# Designing a minibinder against a thioesterase domain

The starting design was a 63-residue minibinder that lay along an exposed strand of its target, a thioesterase domain-containing protein from Pseudomonadota.

Target sequence: MNKQSTAKPFTWPLRVYYEDTDAQGLVYYANYFKFMERARTEWLRSLGVEQDVLLYEQRRLFVVIKTSCEFLVPAKFNDEIVATAALSDLSRATFAMEQNIFRNNLDGELLCRGTTKAAFLNADTLRPIRVPADLFEDSKS

Starting binder sequence: DFEDADDLVGRIIAELSPDGKTITVTFKLDPDASEAERRRLAFNFDEAAYELVAENQPKLRWS

Here is the predicted structure of the unmutated complex.
Amino acid sequence: MNKQSTAKPFTWPLRVYYEDTDAQGLVYYANYFKFMERARTEWLRSLGVEQDVLLYEQRRLFVVIKTSCEFLVPAKFNDEIVATAALSDLSRATFAMEQNIFRNNLDGELLCRGTTKAAFLNADTLRPIRVPADLFEDSKS
Amino acid sequence: DFEDADDLVGRIIAELSPDGKTITVTFKLDPDASEAERRRLAFNFDEAAYELVAENQPKLRWS
């Protein structure tokens, strides 16, 4: 019955700097999406996917086609936060992730709850192509 | 399979929940968009999404 007996999400730690915040020291709403983007980038890197090589040498790219964020509790200047990425669906030419942001660590206060869907494209034609079957075979660690 | 990717060629839109606590940004089909515009958006989705979220900031709310 417990749904997390298998895999932990990928995590990416961040610190909130003044540049991320408004006059009250709270993170701008758009910056939560930037935090989630960094988590996805580093998640792909951890799987051996260097997106610059993928694009410039192989002419393939992942493009986000849908992303959402539910805003629960603001992050503030000097917080340490963790942005997560966990595969929730894999289709022929797309994948989806659940992405959360926590204060401090995975046991900390949930700040944002989000989702991301990305498509795999030929970079020259922008037509969808099949996600490599073995790309996500091992989401360990 | 590839049908769900046909929505990539279009425009970027934001949809807010009625209480302003959730924003979703999506590529939507726009039959009037040029190929050049679609290409620009595909390569710049994240930046375009950030700008669209920022434009909606006055309507967004924390829980």

The binder's second strand and the loop before it paired, backbone to backbone, with target I65, T67, C69 and F71. Its helix ran from target L126 past F33 to Y29. Its N-terminal loop rested near target R92 and P128, while its C-terminal tail set W62 among target Y29, Y32, F71 and P74.

All structures and binding effects described here were computed, and none has been tested by experiment. Each round made one or more replacements in the incumbent, the best design up to that point, and was judged against it.

## The paired strand and the terminal loops

Round 1 tried V25I+L60A in its arrow form V25->I + L60->A, and predicted affinity decreased. On the strand, I25 kept its backbone bond to target T67 and added packing against F33 and T67. In the tail, A60 lost leucine's contact with target F71 and its backbone hydrogen bond to Y29. The salt bridge from binder D46 to target R40 also disappeared. Shortening residue 60 may have outweighed the new packing, although neither replacement was tested alone.

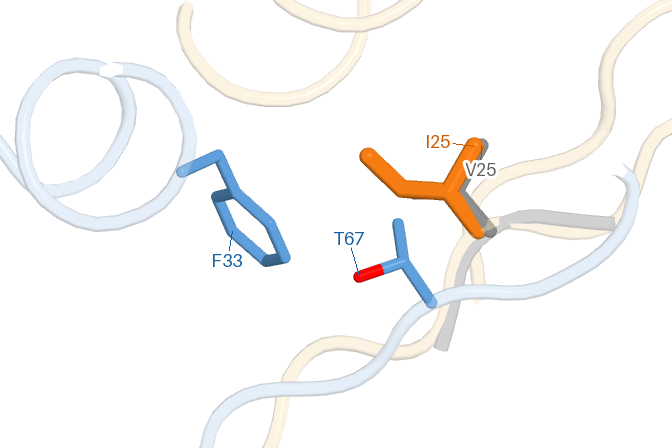
V25->I beside target F33 and T67, with the old side chain in gray, the new one in orange and target residues in blue. Throughout, dashed lines are the polar contacts of just the one model drawn; a bond that most other predictions lack is treated as absent in the text.

In round 2, V9->L increased predicted affinity. Neither side chain at this loop position touched the target consistently, so the contacts did not explain the gain. The L9 design became the incumbent.

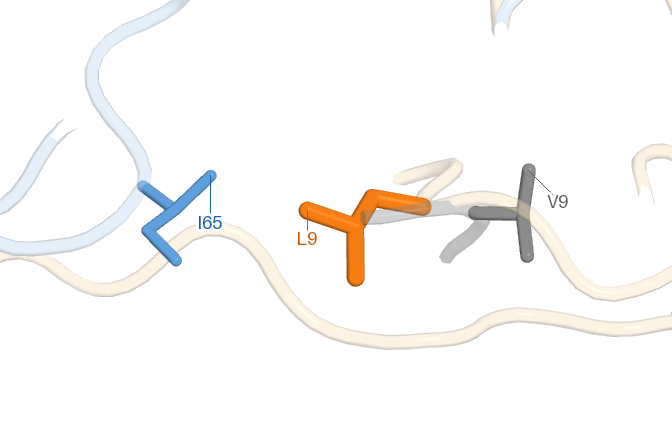
V9->L near target I65.

Round 3 made the tail replacement W62->Y, and predicted affinity fell sharply. Tyrosine hydrogen-bonded to target Y32 and still packed against Y29, F71 and P74, but gave up tryptophan's contacts with L72, V73 and C112. Binder S63 also lost its hydrogen bonds to target F71, suggesting that the smaller ring left this tail less securely seated.

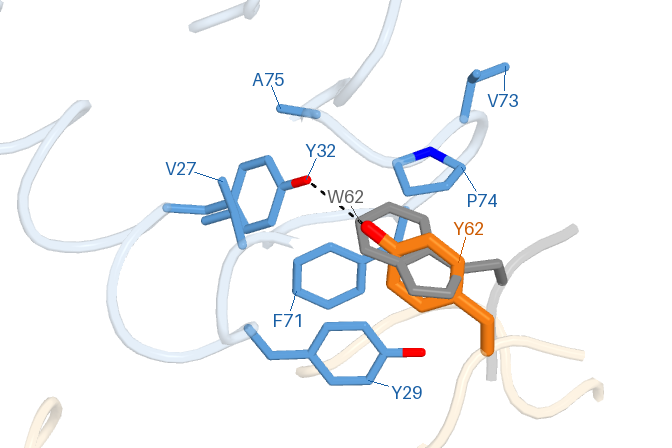
W62->Y among target Y29, Y32, F71, V73 and P74.

L8->N, in round 4, caused a large decrease in predicted affinity. Leucine had only grazed target L126, and asparagine made no lasting contact. Elsewhere, binder F2 left target P128 and binder R39 left L126. The hydrophobic residue may have helped to organize the N-terminal loop in a way that a polar amide could not.

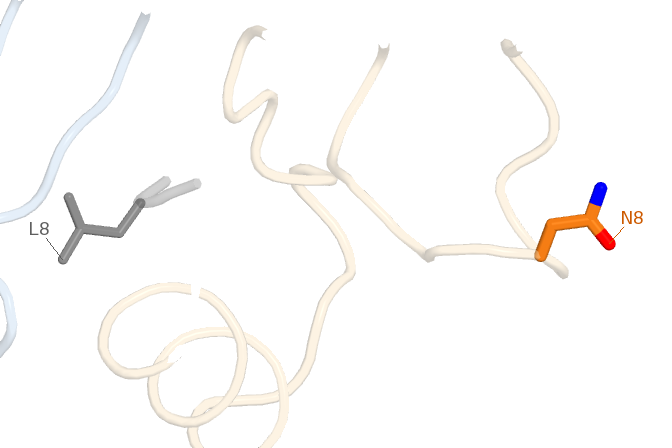
L8->N, with the old binder overlaid on the new pose and no target residue near enough to draw.

Round 5 combined W62->Y + S63->P, and predicted affinity dropped steeply. Y62 hydrogen-bonded to target Y32 and the V27 backbone but lacked tryptophan's packing on F71, L72 and V73. Proline, which has no backbone NH to donate, lost serine's bonds to target F71. The tail seemed to have slipped off the end of the target strand.

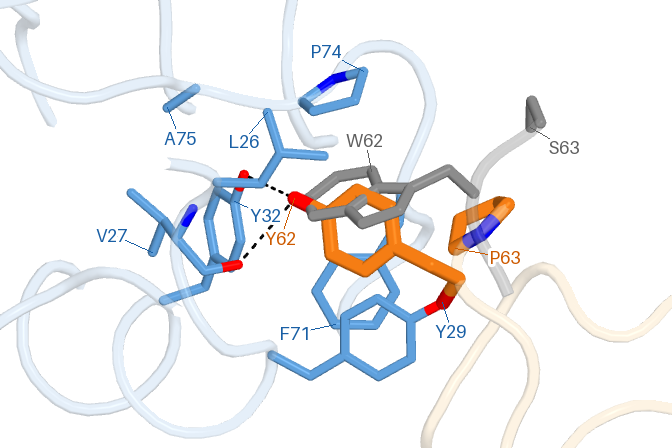
W62->Y + S63->P near target V27, Y29, Y32 and F71, with the old binder overlaid on the new pose.

## The helix, the strand and the tail

Predicted affinity rose in round 6 with K21->H + E35->F. Histidine preserved lysine's backbone bond to target F71. On the helix, F35 packed against target T125 and L126, where glutamate had made no steady contact, while binder R39 lost its hold on target A123, D124 and L126. Covering an exposed leucine with an aromatic ring was a plausible source of the gain, though the pair was never separated. Both replacements were carried forward.

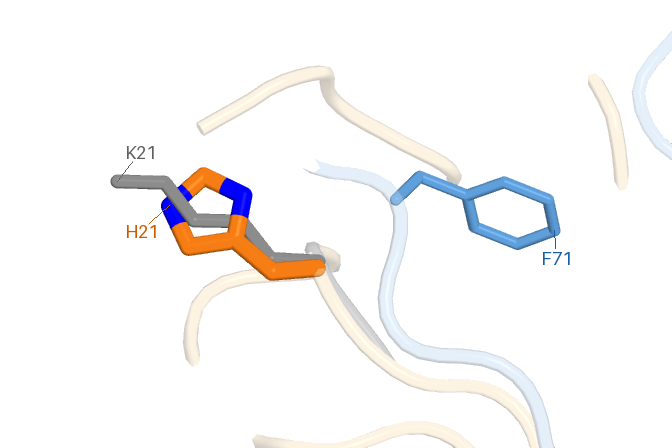
K21->H beside target F71.

Round 7, T22->F + F27->Y, left predicted affinity essentially unchanged. F22 spread over target S68, C69 and E70, which threonine had at most brushed. Y27 kept the backbone bond and packing with target I65 but lost V63. Gain and loss may have cancelled, or both may have mattered little. The incumbent stayed.

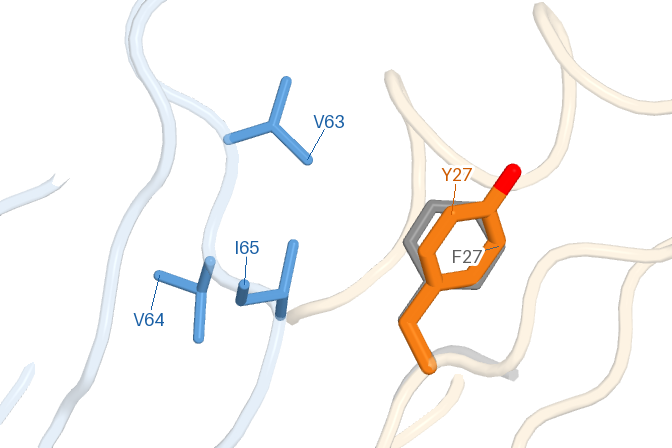
F27->Y beside target V63, V64 and I65.

Round 8 applied W62->Y to the incumbent that now carried H21 and F35, and predicted affinity decreased greatly. Tyrosine lay against target L72 and V73, away from the aromatic cluster of Y29, Y32 and F71 that tryptophan had occupied. The helix was disturbed too, with binder Y50 leaving target F33 and K34 and binder D46 losing its salt bridge.

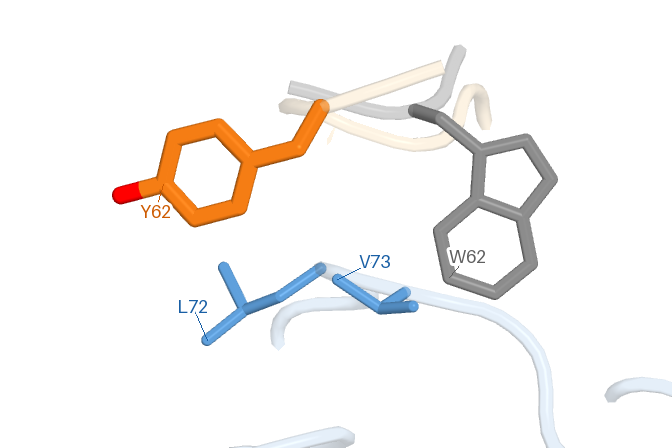
W62->Y beside target L72 and V73, with the old binder overlaid on the new pose.

In round 9, the helix replacements F45->V + Q57->Y lowered predicted affinity. Valine touched target V63 and V64, whereas phenylalanine had reached V64, I65 and T67. Y57 packed on target Y29 as glutamine had, gaining no new partner for its extra bulk, and binder S63 lost its backbone bond to target F71. This round alone could not assign the loss to either replacement.

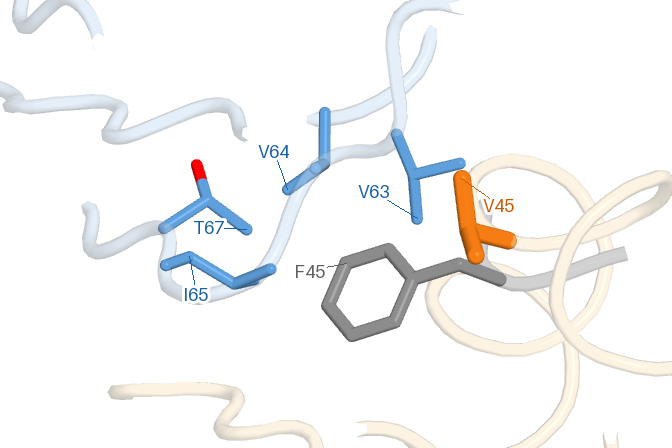
F45->V near target V63, V64, I65 and T67.

Round 10 introduced I23->Q + S63->P, with a large fall in predicted affinity. Q23 retained the backbone bond to target C69 but lost isoleucine's packing on F33 and F71, a nonpolar surface poorly suited to an amide. P63 touched target F71 and L72 without serine's backbone bond to F71. Either loss could have contributed.

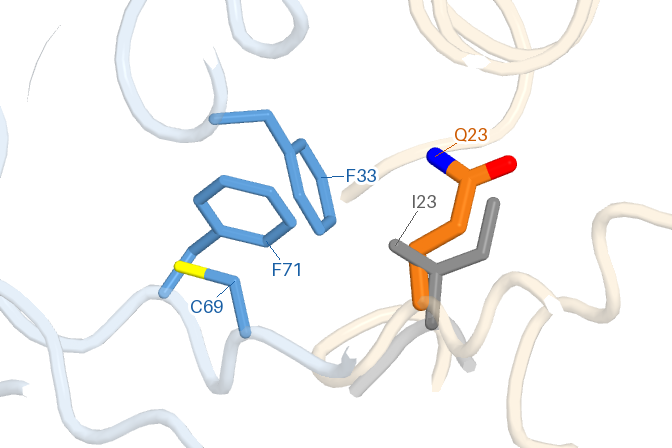
I23->Q near target F33, C69 and F71.

With L8->K + R61->M in round 11, predicted affinity declined markedly. Neither leucine nor lysine at position 8 held a steady target contact. M61 engaged target Y29 and F71, which arginine had only skimmed, but binder L60 lost F71 and binder W62 lost its hydrogen bond to Y29. Methionine may simply have displaced its neighbors, and the charge at position 8 may have unsettled the loop.

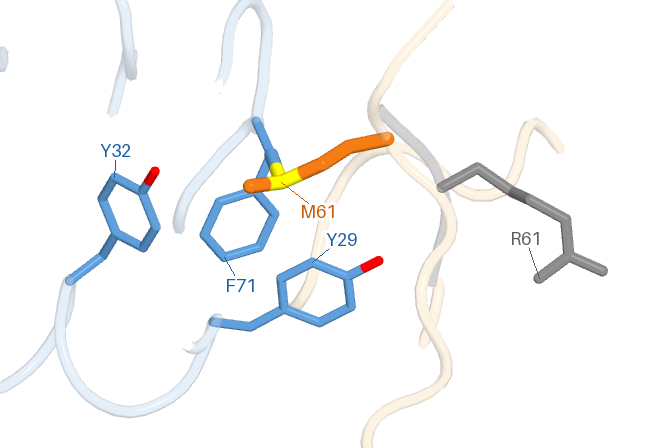
R61->M near target Y29, Y32 and F71.

Round 12 tested R39->K + R61->D, and predicted affinity was much reduced. On the helix, K39 escaped arginine's proximity to the like-charged target R59 but scarcely reached A123 and L126. D61 made no stable contact. Further along the tail, W62 lost target Y32 and S63 lost F71 and L72, hinting that residue 61 influenced how its neighbors sat.

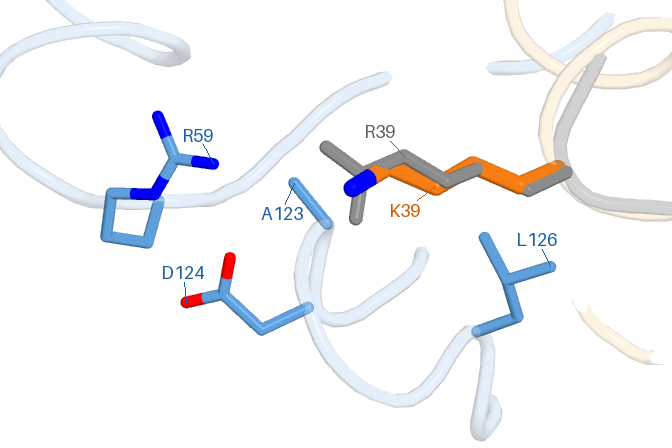
R39->K near target R59, A123, D124 and L126.

## The N-terminal loop and the hydrophobic center

F2->Y made no appreciable difference to predicted affinity in round 13. Phenylalanine had packed against target R92, A93 and P128, while tyrosine found no consistent partner. Those contacts apparently contributed little, and the incumbent was retained.

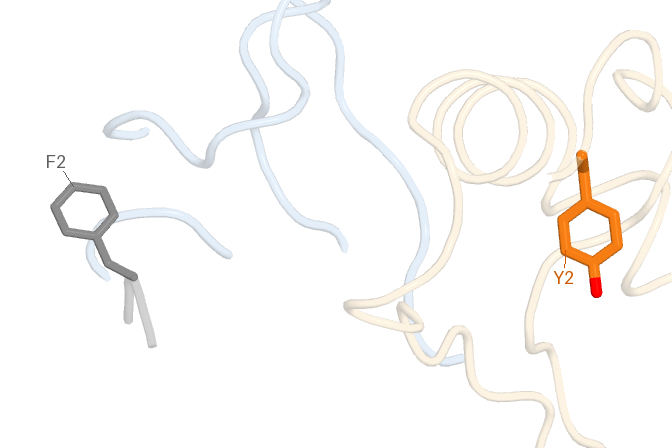
F2->Y, with the old binder overlaid on the new pose and no target residue within drawing range.

Round 14 paired F27->I + L60->M and brought a steep decrease in predicted affinity. I27 stayed on target I65 but no longer reached V63, while M60 reproduced leucine's contacts with target Y29 and F71. Binder Y50 moved from target F33 to A30. These modest shifts did not readily explain so large a loss, particularly as V63 had also been lost in round 7 with no net cost.

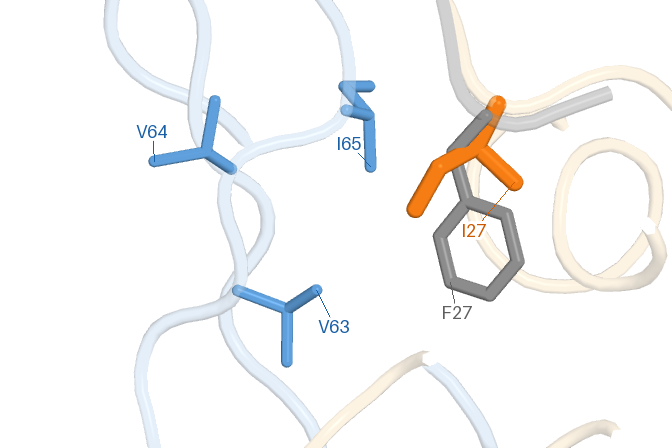
F27->I beside target V63, V64 and I65.

Round 15 made F45->V alone, and predicted affinity increased. Valine exchanged phenylalanine's contacts with target V64, I65 and T67 for packing on V63, while binder F27 shifted from V63 to V64. The smaller side chain may have let helix and strand fit more comfortably against the target. Since round 9 had started from the same incumbent, its decrease now pointed to Q57->Y, at least alongside valine. V45 was kept.

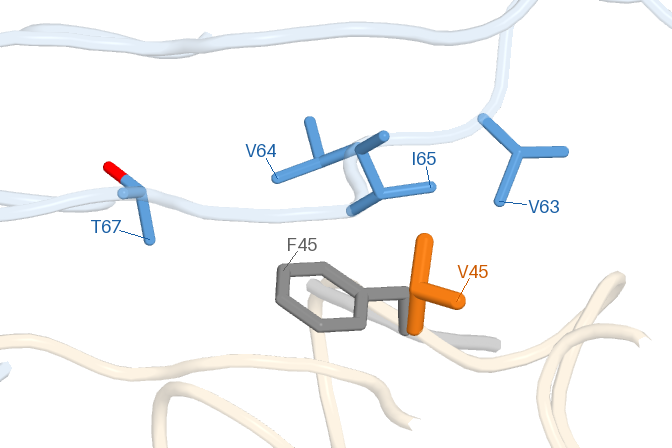
F45->V alongside target V63, V64, I65 and T67.

In round 16, L8->I + W62->Y raised predicted affinity. I8 packed on target L121, as leucine did in the incumbent. Y62 retained packing on target Y29, Y32, F71, L72, V73 and P74, and traded tryptophan's C112 contact and Y29 hydrogen bond for bonds to Y32 and the V27 backbone. Unlike in rounds 3, 5 and 8, tyrosine held nearly the whole pocket. Its fit may therefore have depended on I8, V45 or both, and neither new replacement could be credited alone. Both entered the incumbent.

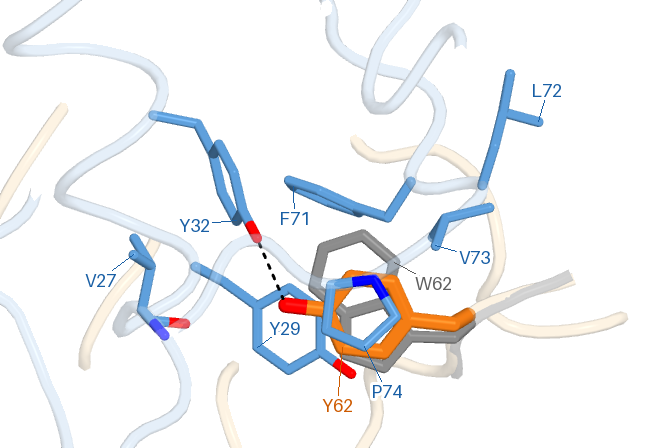
W62->Y among target V27, Y29, Y32, F71, L72, V73 and P74.

Round 17 changed the N-terminal loop with D6->E + L9->M, and predicted affinity decreased substantially. Aspartate had grazed target R127 and P128, and glutamate grazed only P128. M9 packed on target V63, which leucine had merely brushed along with I65 and L121. The contacts offered no clear reason for the decline.

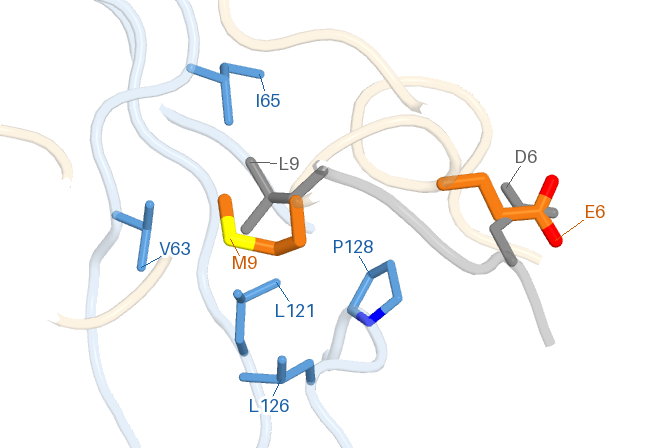
D6->E + L9->M near target V63, I65, L121, L126 and P128.

A large drop in predicted affinity followed I23->T in round 18. Threonine kept the backbone bond to target C69 and the packing on F33, but lost F71. Together with round 10, this suggested that the position needed a nonpolar side chain large enough to touch both aromatic rings.

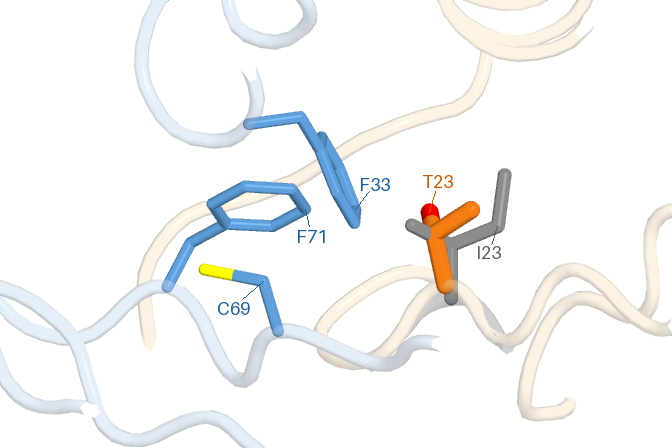
I23->T near target F33, C69 and F71.

Round 19 tried D4->Y, and predicted affinity fell considerably. Aspartate had lain loosely near target R92, R127 and P128, whereas tyrosine made no steady contact. Binder F2 lost target P128 and binder I8 lost L121. The negative charge may have helped hold this loop near the two arginines.

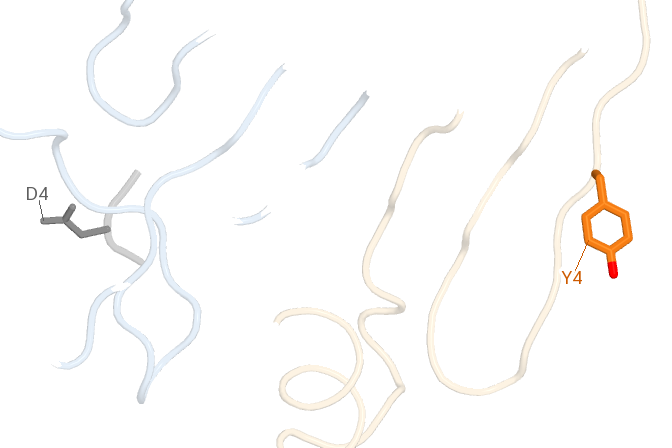
D4->Y, with the old binder overlaid on the new pose and no target residue close enough to show.

## What the target asked of a binder

The best design came from round 16 and carried L8->I + V9->L + K21->H + E35->F + F45->V + W62->Y. Its predicted affinity was far higher than that of the starting design, and its interface was modeled with confidence.

Final binder sequence: DFEDADDILGRIIAELSPDGHTITVTFKLDPDASFAERRRLAFNVDEAAYELVAENQPKLRYS

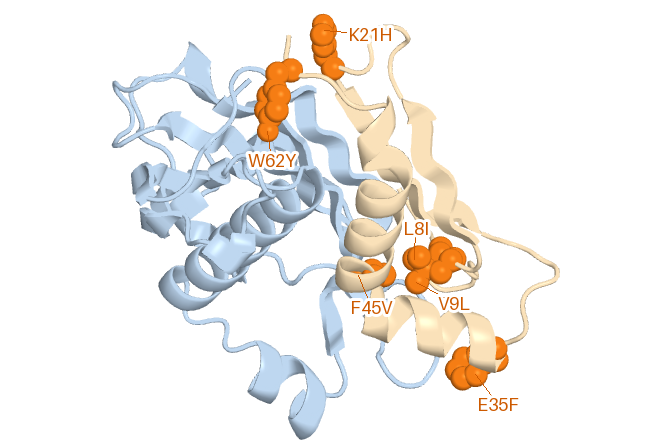
The final complex, with the target in pale blue, the binder in pale orange and side chains differing from the start as orange spheres.

The predictions favored backbone pairing from binder positions 21, 23, 25 and 27 to the target strand, backed by hydrophobic side chains. Isoleucine at 23 bridged target F33 and F71, and valine was preferred to phenylalanine at 45, against target V63 and V64. On the helix, the best design placed an aromatic ring at 35 over target L126, Y50 and V53 against target F33, and D46 opposite target R40.

In the tail, the predictions favored L60 against target Y29 and F71, an aromatic residue at 62 filling the neighboring pocket, and a residue at 63 able to bond to the F71 backbone. Tryptophan was the more dependable choice at 62, with tyrosine favored only alongside I8 and V45. The N-terminal loop did best with aspartate at 4 and branched hydrophobic residues at 8 and 9, despite their sparse contacts.

The models argued against polar residues at 8 or 23 and tyrosine at 4. With less certainty, because these were tested only in combinations, they also disfavored tyrosine at 57, replacing L60 or R61, and proline at 63.